# Mutating a minibinder against a cyanobacterial low-complexity protein

The target was a low-complexity protein from Cyanobacteriota, possibly a single domain of it.

Target sequence: MNAQEFLRHYAAGERDFQSLILEYADLSGVELQFLNIRGAKFRYVNLSSINLRSCNLIGSEFCYCNLSNGNIESCNLECTRFFDCDLGGINTRICDMTSTRFIRVNLRDAKLSGSGEEPCEFWDVIRPDGEFIPGFTYVIYPAPSPDKVNGEDIPF

Starting minibinder: MENNEEILKSIEENLKNLIKQFKRHIKRIEAKKSGYTEEDKEEAKEIIEEIIELLKELIEYAQ

Folding the sequences together gives this model.
């Protein structure tokens, strides 16, 4: 399915897109709500400035995607994985962040928030303050206050 | 009418998740030594407001 097809089905009222595969597509600035995209895979998709609200992204995967300045609200990101993505300026307000993983992603100016039963994992990321941190770290949301130095407490 | 079924299912699933998030929030507050803060109240309010919005949406699409 391509982006035009997907948007046409969405406009017709479809919301169940489990295991959707989108590649080399442009969805920048699009507003989408009440999607079921559980297990979906996005590769080389422009999702910059996307607005997602009340969507189920459980177990979905984003590879080489641009989600910069995306607004992800009230979504379920449980076990969602981001690989080699630009998440600069992304907002994850009221999201379930249980076991969400960020691998080789840019999080400059990101506002990651929400809650989770298991940690978010980060591998080789550029943090919201712009510093690259090699290796593994984790955060259990809601995150500790920024600027608290509890060992390696640096804002996420 | 029938294309609303998927929307209704999605709204119901997200309501369940929001309720789960609210319970998680209450559990965190109960574990705190300091009691309720203004931030705790605002977080609870945000979750409740989203639940209310989804209930309104559920009513609209159920027609």
């Amino acid at each position: 399915m391509n982006a035009q097809e997907f948007l046409r089905h969405y406009a017709a009222g479809e919301r169940d897109f489990q295991s959707l595969i989108l590649e080399y597509a442009d969805l920048s600035g699009v507003e989408l709500q009440f999607l079921n995209i559980r297990g979906a895979k996005f590769r080389y998709v422009n999702l910059s400035s996307i607005n997602l609200r009340s969507c189920n992204l459980i177990g979905s995967e984003f590879c080489y995607c641009n989600l910069s300045n995306g607004n992800i609200e009230s979504c379920n990101l449980e076990c969602t994985r981001f690989f080699d993505c630009d998440l600069g300026g992304i907002n994850t307000r009221i999201c379930d962040m249980t076991s969400t993983r960020f691998i080789r992603v840019n999080l400059r100016d990101a506002k990651l928030s929400g809650s989770g039963e298991e940690p978010c994992e980060f591998w080789d990321v550029i943090r919201p303050d712009g510093e690259f941190i090699p290796g593994f770290t984790y955060v259990i949301y809601p995150a500790p206050s920024p600027d608290k130095v509890n060992g390696e407490d640096i804002p996420f | 009418m029938e294309n609303n079924e998927e929307i209704l299912k999605s709204i119901e699933e997200n309501l369940k998740n929001l309720i789960k998030q609210f319970k998680r929030h209450i559990k965190r507050i109960e574990a705190k030594k300091s009691g309720y803060t203004e931030e705790d109240k605002e977080e609870a309010k945000e979750i409740i407001e989203e639940i209310i919005e989804l209930l309104k949406e559920l009513i609209e699409y159920a027609q």

All structures and binding outcomes described here were computed rather than measured.

## 1. Lys27Arg + Glu57Asp

In the starting binder, Lys27 on helix 1 had no stable contact with the target, while Glu57 on helix 2 lay against the target's Phe34. The pair was a large gain for predicted binding and became the reference.

Arg27 formed a salt bridge with the target's Glu117, and Asp57 kept Phe34 while pairing with the target's Arg53. Binder Tyr61 also settled against Phe34. Better charge pairing probably helped, though neither mutation was tested alone.

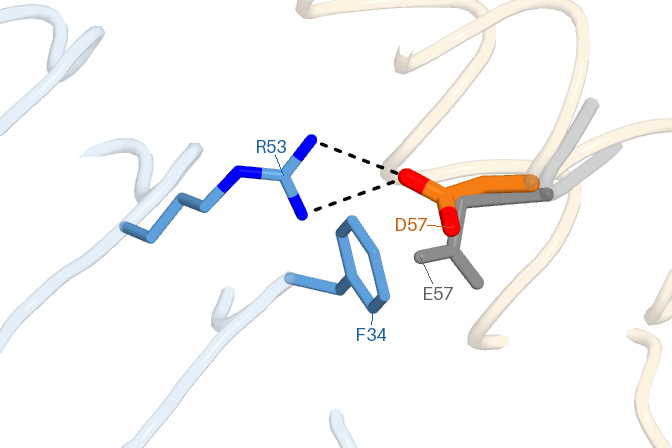
Glu57Asp beside the target's Phe34 and Arg53, with the old side chain gray, the new one orange and target residues blue. The close-ups each come from a single predicted structure, whose polar contacts are dashed; the text follows the consensus of the predictions, so the two can differ.

## 2. Asn17Phe + Ser34Glu

Asn17 on helix 1 only grazed the target's Asn76 and Asp96, and the binder's loop residue Ser34 had no lasting partner. The mutant's predicted affinity came out far behind the reference.

Phe17 covered the target's Ser74, Cys75, Asn76 and Asp96, and Glu34 paired with its Lys148. However, binder Glu50 lost its hydrogen bond to Ser74, and binder Arg24 its bond to the Ser115 backbone. These mixed changes did not clearly explain the drop.

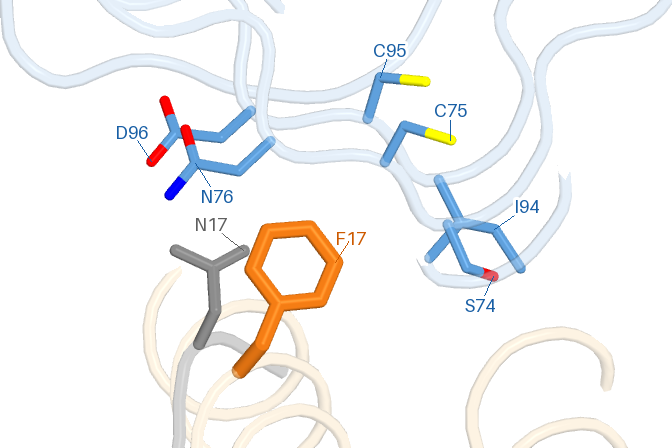
Asn17Phe with the target's Ser74, Cys75, Asn76 and Asp96.

## 3. Arg24Gln + Leu54Tyr

Arg24 on helix 1 bridged the target's Asp96 and Glu117, hydrogen-bonded to Ser115 and lay along Gly116. Leu54 on helix 2 brushed the target's Phe34, Arg53 and Ser54. Here the takeaway was that predicted binding deteriorated sharply.

No reliable binding arrangement emerged. Neutral glutamine cannot make arginine's salt bridges, a plausible cause, although the bulkier Tyr54 may have contributed.

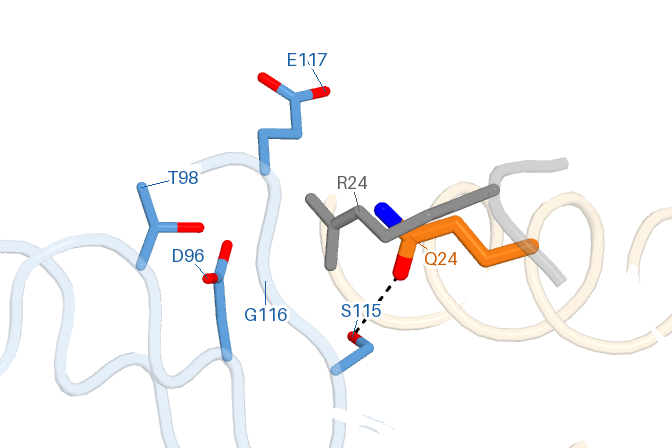
Arg24Gln with the target's Asp96, Ser115 and Glu117.

## 4. Ser10Tyr + Ile47Trp

Ser10 on helix 1 rested on the target's Phe34 and hydrogen-bonded to its backbone, while Ile47 on helix 2 just reached the target's Ile94. The pair was a heavy loss for predicted binding.

Tyr10 turned to the target's Arg15, Asp16 and Asn36, and Trp47 spread over its Ile94, Gly114 and Ser115. Binder Lys20 and Arg24 both lost their salt bridges to Asp96, suggesting that the added bulk displaced more valuable polar contacts.

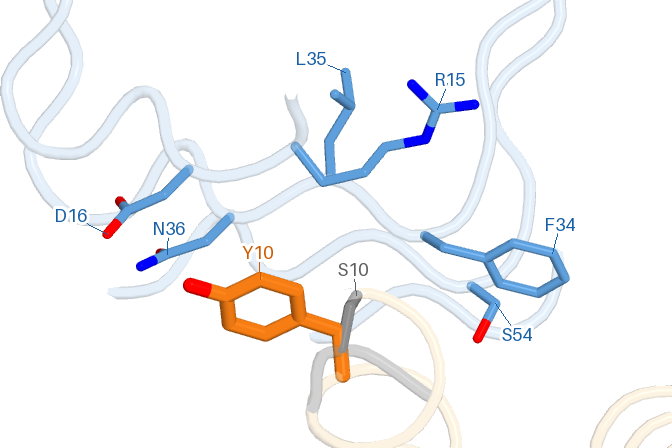
Ser10Tyr with the target's Arg15, Asp16, Phe34 and Asn36.

## 5. Glu6Asp + Asn17Asp + Arg28Met + Tyr61Gln

Binder Glu6 hydrogen-bonded to the backbone of the target's Arg15 and Asp16, and Asn17 sat loosely by its Asn76 and Asp96. Arg28 bonded to the target backbone at Gly116 and Tyr141 and touched Pro142, while Tyr61 lay on Phe34. In predicted affinity, this mutant fell far behind the reference.

The complex could not be placed with confidence. Asp6 may have been too short, Asp17 may have repelled Asp96, and Met28 could not replace arginine's hydrogen bonds, but these effects were inseparable.

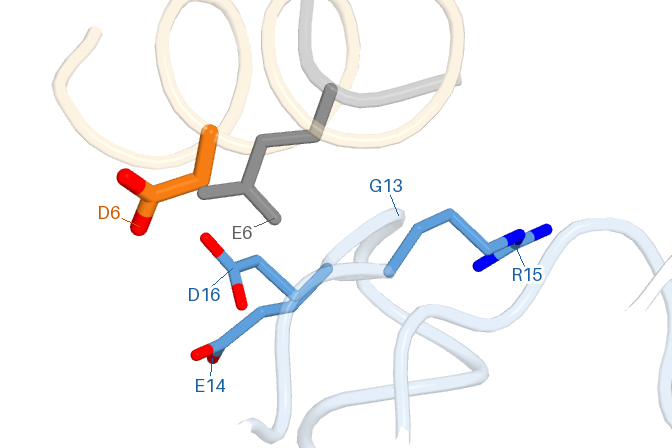
Glu6Asp with the target's Gly13, Glu14, Arg15 and Asp16.

## 6. Arg24Leu + Glu43Gln

Binder Arg24 tied together the target's Asp96, Ser115 and Glu117, whereas Glu43 on helix 2 hardly reached its Pro142. Predicted binding deteriorated severely.

Again there was no dependable model of the complex. Leucine offers an acidic patch neither charge nor hydrogen bonds, so losing Arg24 seemed the likelier cause.

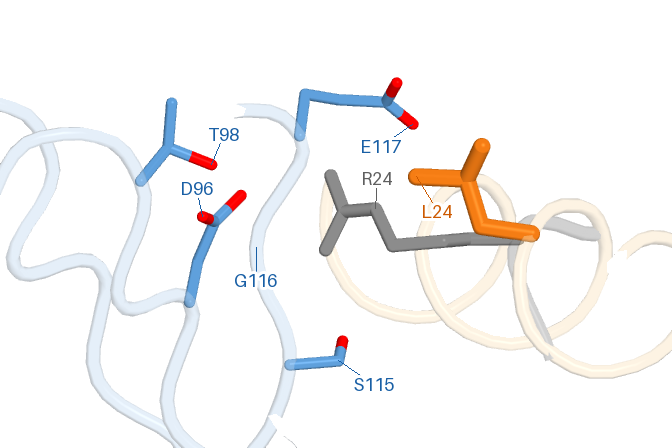
Arg24Leu, laid onto the earlier design's pose, with the target's Asp96, Ser115 and Glu117.

## 7. Asn3Lys + Tyr36Met + Glu49Asp + Ala62Ser

None of these binder residues held a steady contact in the reference. Positions 3 and 36 lay in loops, and 49 and 62 on helix 2. The set was a clear gain for predicted binding and became the reference.

The replacements made no stable target contacts either, so the interface did not explain the gain.

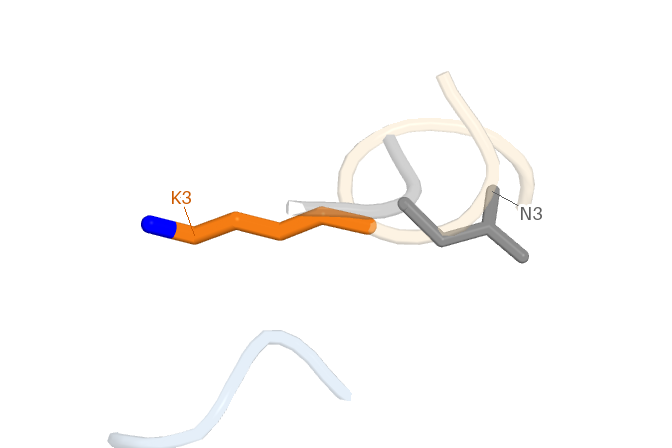
Asn3Lys, with no target residue close enough to draw.

## 8. Ser10Met + Asn17Phe

Binder Ser10 held the target's Phe34 backbone, and Asn17 skimmed its Asn76 and Asp96. Set against the new reference, predicted affinity came out far lower.

Met10 lay along the target's Phe34, Leu35 and Asn36 without serine's hydrogen bond, and Phe17 again covered Ser74 to Asn76 and Asp96. Binder Glu50 lost its bond to Ser74, and Tyr61 left Phe34. The extra packing brought no net benefit, for reasons the contacts left unclear.

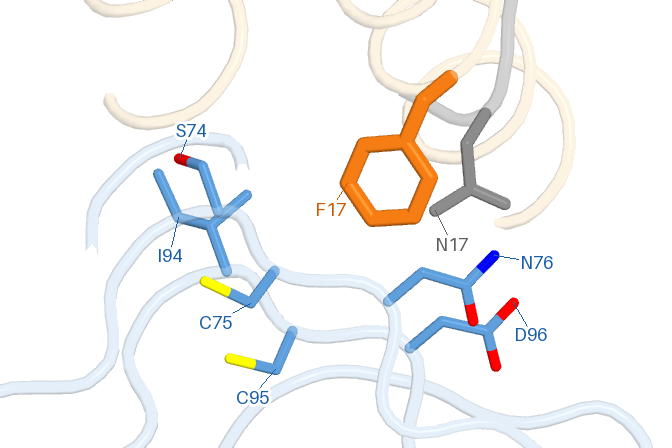
Asn17Phe with the target's Ser74, Cys75, Asn76 and Asp96.

## 9. Arg24Lys + Tyr61Leu

Binder Arg24 engaged the target's Asp96, Ser115 and Glu117, and Tyr61 leaned on its Phe34. The takeaway was a steep deterioration in predicted binding.

Lys24 kept the charge but only brushed Ser115 to Glu117, and Leu61 made no steady contact. The site probably needed arginine's broad guanidinium group, which can bond to several partners at once, though the lost ring at 61 may also have mattered.

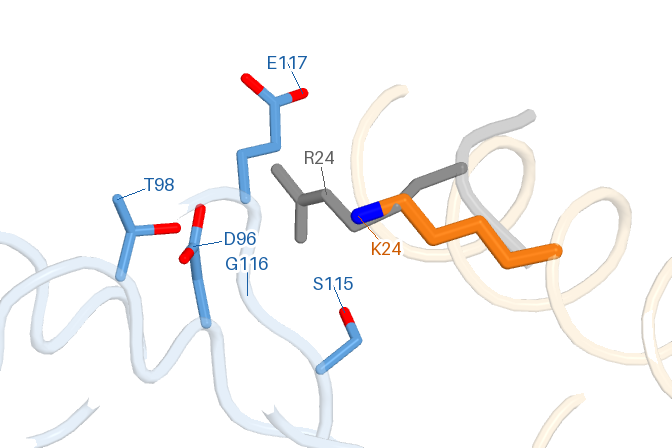
Arg24Lys with the target's Asp96, Ser115 and Glu117.

## 10. Asn17Leu + Arg27Phe

Binder Asn17 lightly touched the target's Asn76 and Asp96, and Arg27 paired with its Glu117. This combination was a major loss for predicted binding.

No trustworthy pose was found. Phe27 could not keep the salt bridge, but its share of the loss could not be separated from that of Leu17.

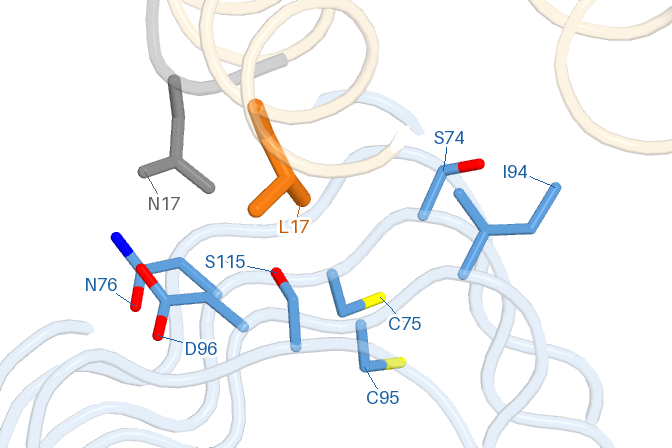
Asn17Leu with the target's Ser74, Asn76 and Asp96.

## 11. Asn17Phe + Gln21Leu

Binder Asn17 made only glancing contact with the target's Asn76 and Asp96. Gln21, one helical turn along, lay against Asp96 and hydrogen-bonded to the target's Ser115. The mutant's predicted affinity came out clearly ahead, and it became the reference.

Phe17 covered the same patch as before, while Leu21 packed against the target's Ile94 and Asp96. Binder Leu54 closed onto Phe34. Glu50 lost its Ser74 bond and Tyr61 left Phe34, as in mutant 8, so those losses were tolerable. Phe17 had twice appeared in poorer mutants that retained Gln21, which suggested that it benefited from a nonpolar neighbour, although Leu21 was never tried alone.

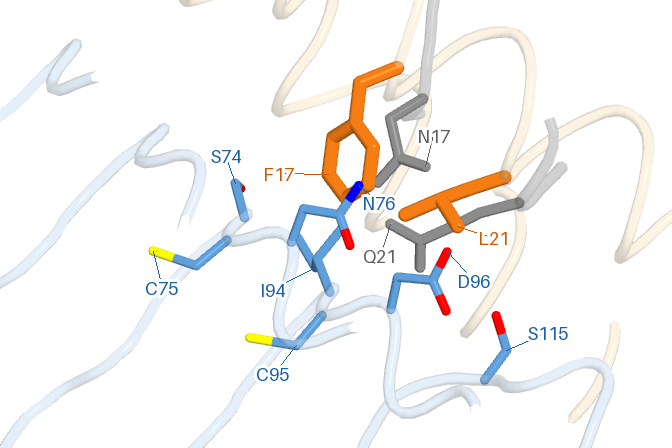
Gln21Leu and Asn17Phe with the target's Ser74, Asn76, Ile94, Asp96 and Ser115.

## 12. Ser10Met + Lys23Glu

Binder Ser10 still bonded to the target's Phe34 backbone, and Lys23 on helix 1 had no regular partner. Predicted binding held about steady, and the reference was kept.

Met10 packed against the target's Phe34 and Asn36, perhaps offsetting the lost hydrogen bond. Glu23 stayed clear of the target.

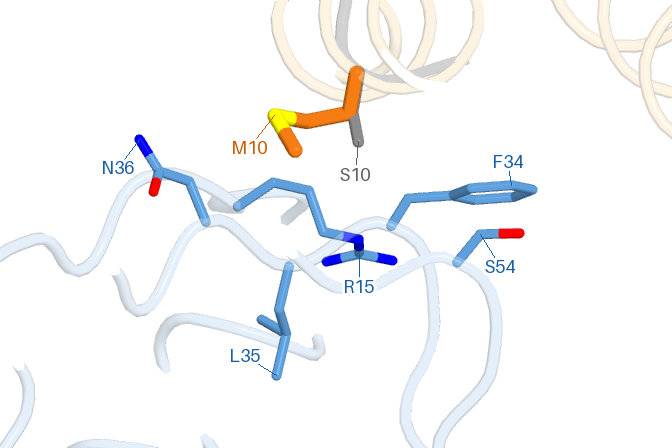
Ser10Met with the target's Phe34, Leu35 and Asn36.

## 13. Ser10Met + Leu15Ile

The change at binder Ser10, beside the target's Phe34, now came with one at Leu15, a helix 1 residue without steady target contact. The pair was predicted to be roughly binding-neutral and was not carried forward.

Met10 again lay on the target's Phe34 and Asn36, and Ile15 remained uninvolved. Methionine thus seemed tolerable in this background, making it hard to blame alone for mutant 8.

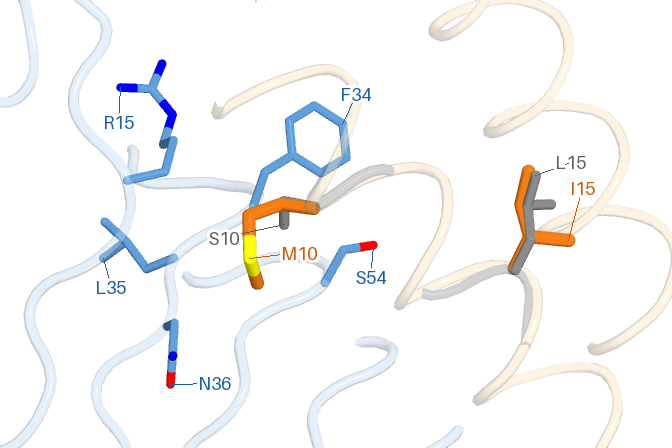
Ser10Met, from the Ser10Met + Leu15Ile mutant, with the target's Phe34 and Asn36.

## 14. Glu5Lys + Ile29Val

Neither Glu5 nor Ile29, both on binder helix 1, consistently touched the target. Predicted affinity came out far behind the reference.

The new residues made no stable contacts, and binder Glu50 stopped packing against the target's Ser74. That small change hardly explained so large a drop.

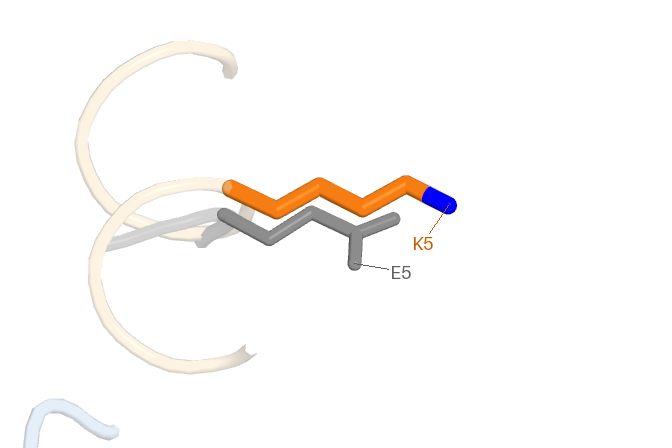
Glu5Lys, with no target residue near enough to draw.

## 15. Lys3Asn + Leu21Gln + Arg27Lys + Asp57Phe

In this reference, binder Lys3 touched the target's Ala12, Leu21 covered its Ile94 and Asp96, and Arg27 no longer had a steady partner. Asp57 contacted the target's Phe34 and Arg53. Predicted binding deteriorated greatly.

The binder shifted. Asn3 and Lys27 made no stable contact, Gln21 bonded to the Ile94 backbone, and Phe57 lay on the target's Arg15 and Phe34, giving up the Arg53 salt bridge. Binder Glu6 lost its backbone bonds and sat near the target's Asp16, while Glu46 approached its Glu73. These like-charge encounters probably hurt, but no single mutation could be blamed.

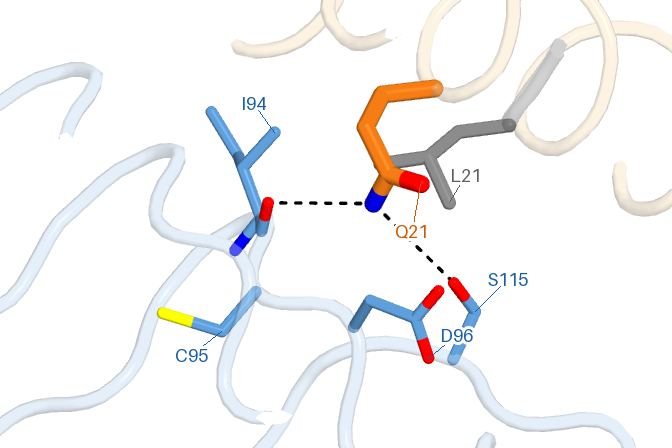
Leu21Gln with the target's Ile94, Cys95, Asp96 and Ser115.

## 16. Arg24Lys + Glu39Met + Glu53Val + Tyr61Glu

Binder Arg24 retained its network with the target's Asp96, Ser115 and Glu117. On helix 2, Glu39 grazed the target's Ser145 and Lys148, Glu53 its Arg53, and Tyr61 its Gln33 and Phe34. The set was a large loss for predicted binding.

No convincing complex formed in the model. The other contacts at stake were marginal, so suspicion again fell on losing Arg24.

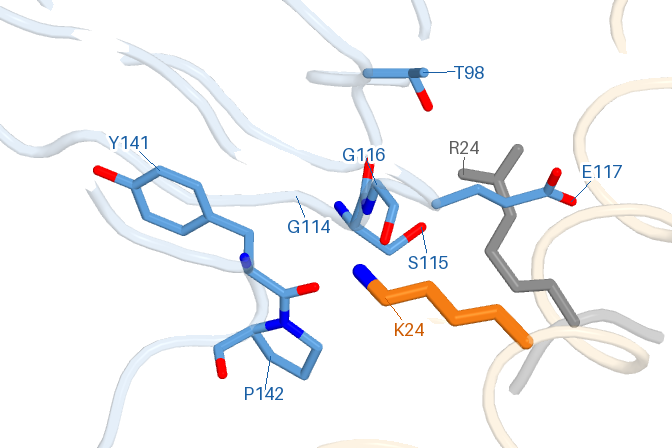
Arg24Lys, laid onto the earlier design's pose, with the target's Ser115, Gly116 and Glu117.

## 17. Ser10Leu + Ile11Tyr

Binder Ser10 and Ile11 both lay against the target's Phe34, with the serine also bonding to its backbone. The mutant's predicted affinity trailed the reference by a wide margin.

Leu10 touched the target's Arg15 and Phe34, and Tyr11 stayed on Phe34. Binder Glu6 lost its backbone bonds to Arg15 and Asp16, and Ile7 left Arg15. Together, the larger side chains may have pried the start of helix 1 away.

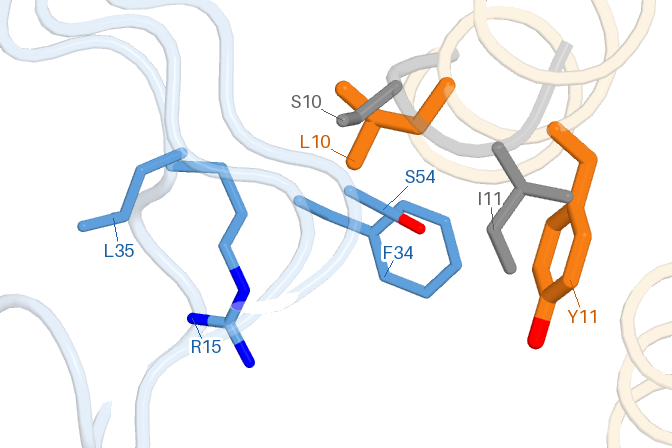
Ser10Leu and Ile11Tyr with the target's Arg15, Phe34, Leu35 and Ser54.

## The best design and what the target wanted

Mutant 11 was the best overall, with a confidently modelled interface and predicted binding far better than the start. It carried Asn3Lys + Asn17Phe + Gln21Leu + Lys27Arg + Tyr36Met + Glu49Asp + Glu57Asp + Ala62Ser.

Final sequence: MEKNEEILKSIEENLKFLIKLFKRHIRRIEAKKSGMTEEDKEEAKEIIDEIIELLKDLIEYSQ

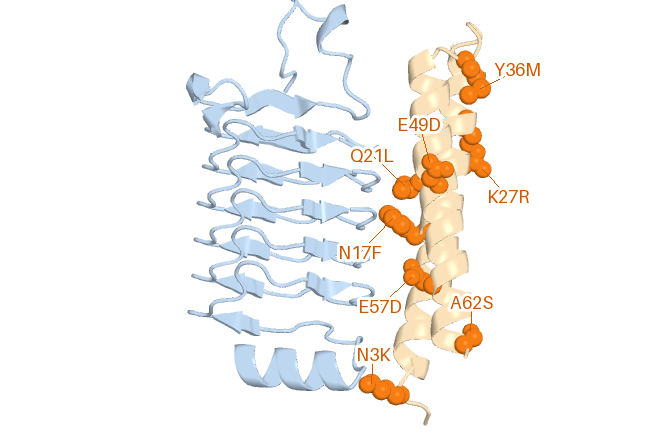
The final complex, with the target pale blue, the binder pale orange and side chains that differ from the start as orange spheres.

The predictions most consistently favored arginine at binder position 24, facing the target's Asp96, Ser115 and Glu117. Every mutant replacing it, even with lysine, fared far worse, though each carried other changes. Binder Lys20 added a salt bridge to Asp96, and Arg28 rested on the target's Pro142. Nearby, the predictions favored Phe17 and Leu21 together, covering the target's Ser74 to Asn76, Ile94 and Asp96.

On helix 2, the favored design placed acidic residues opposite the target's arginines, with Glu46 at Arg93 and both Glu50 and Asp57 at Arg53. It surrounded the target's Phe34 with modestly sized side chains, namely Ile7, Ser10, Ile11, Leu54 and Asp57. Binder Glu6, Ser10 and Asn14 supplied hydrogen bonds to the target backbone.

The predictions argued against removing these charge pairs or crowding positions 10, 11, 47, 54 and 57 with aromatic rings, although methionine at 10 could be tolerated. Positions away from the interface were not automatically safe to change, since such mutations moved predicted binding in both directions.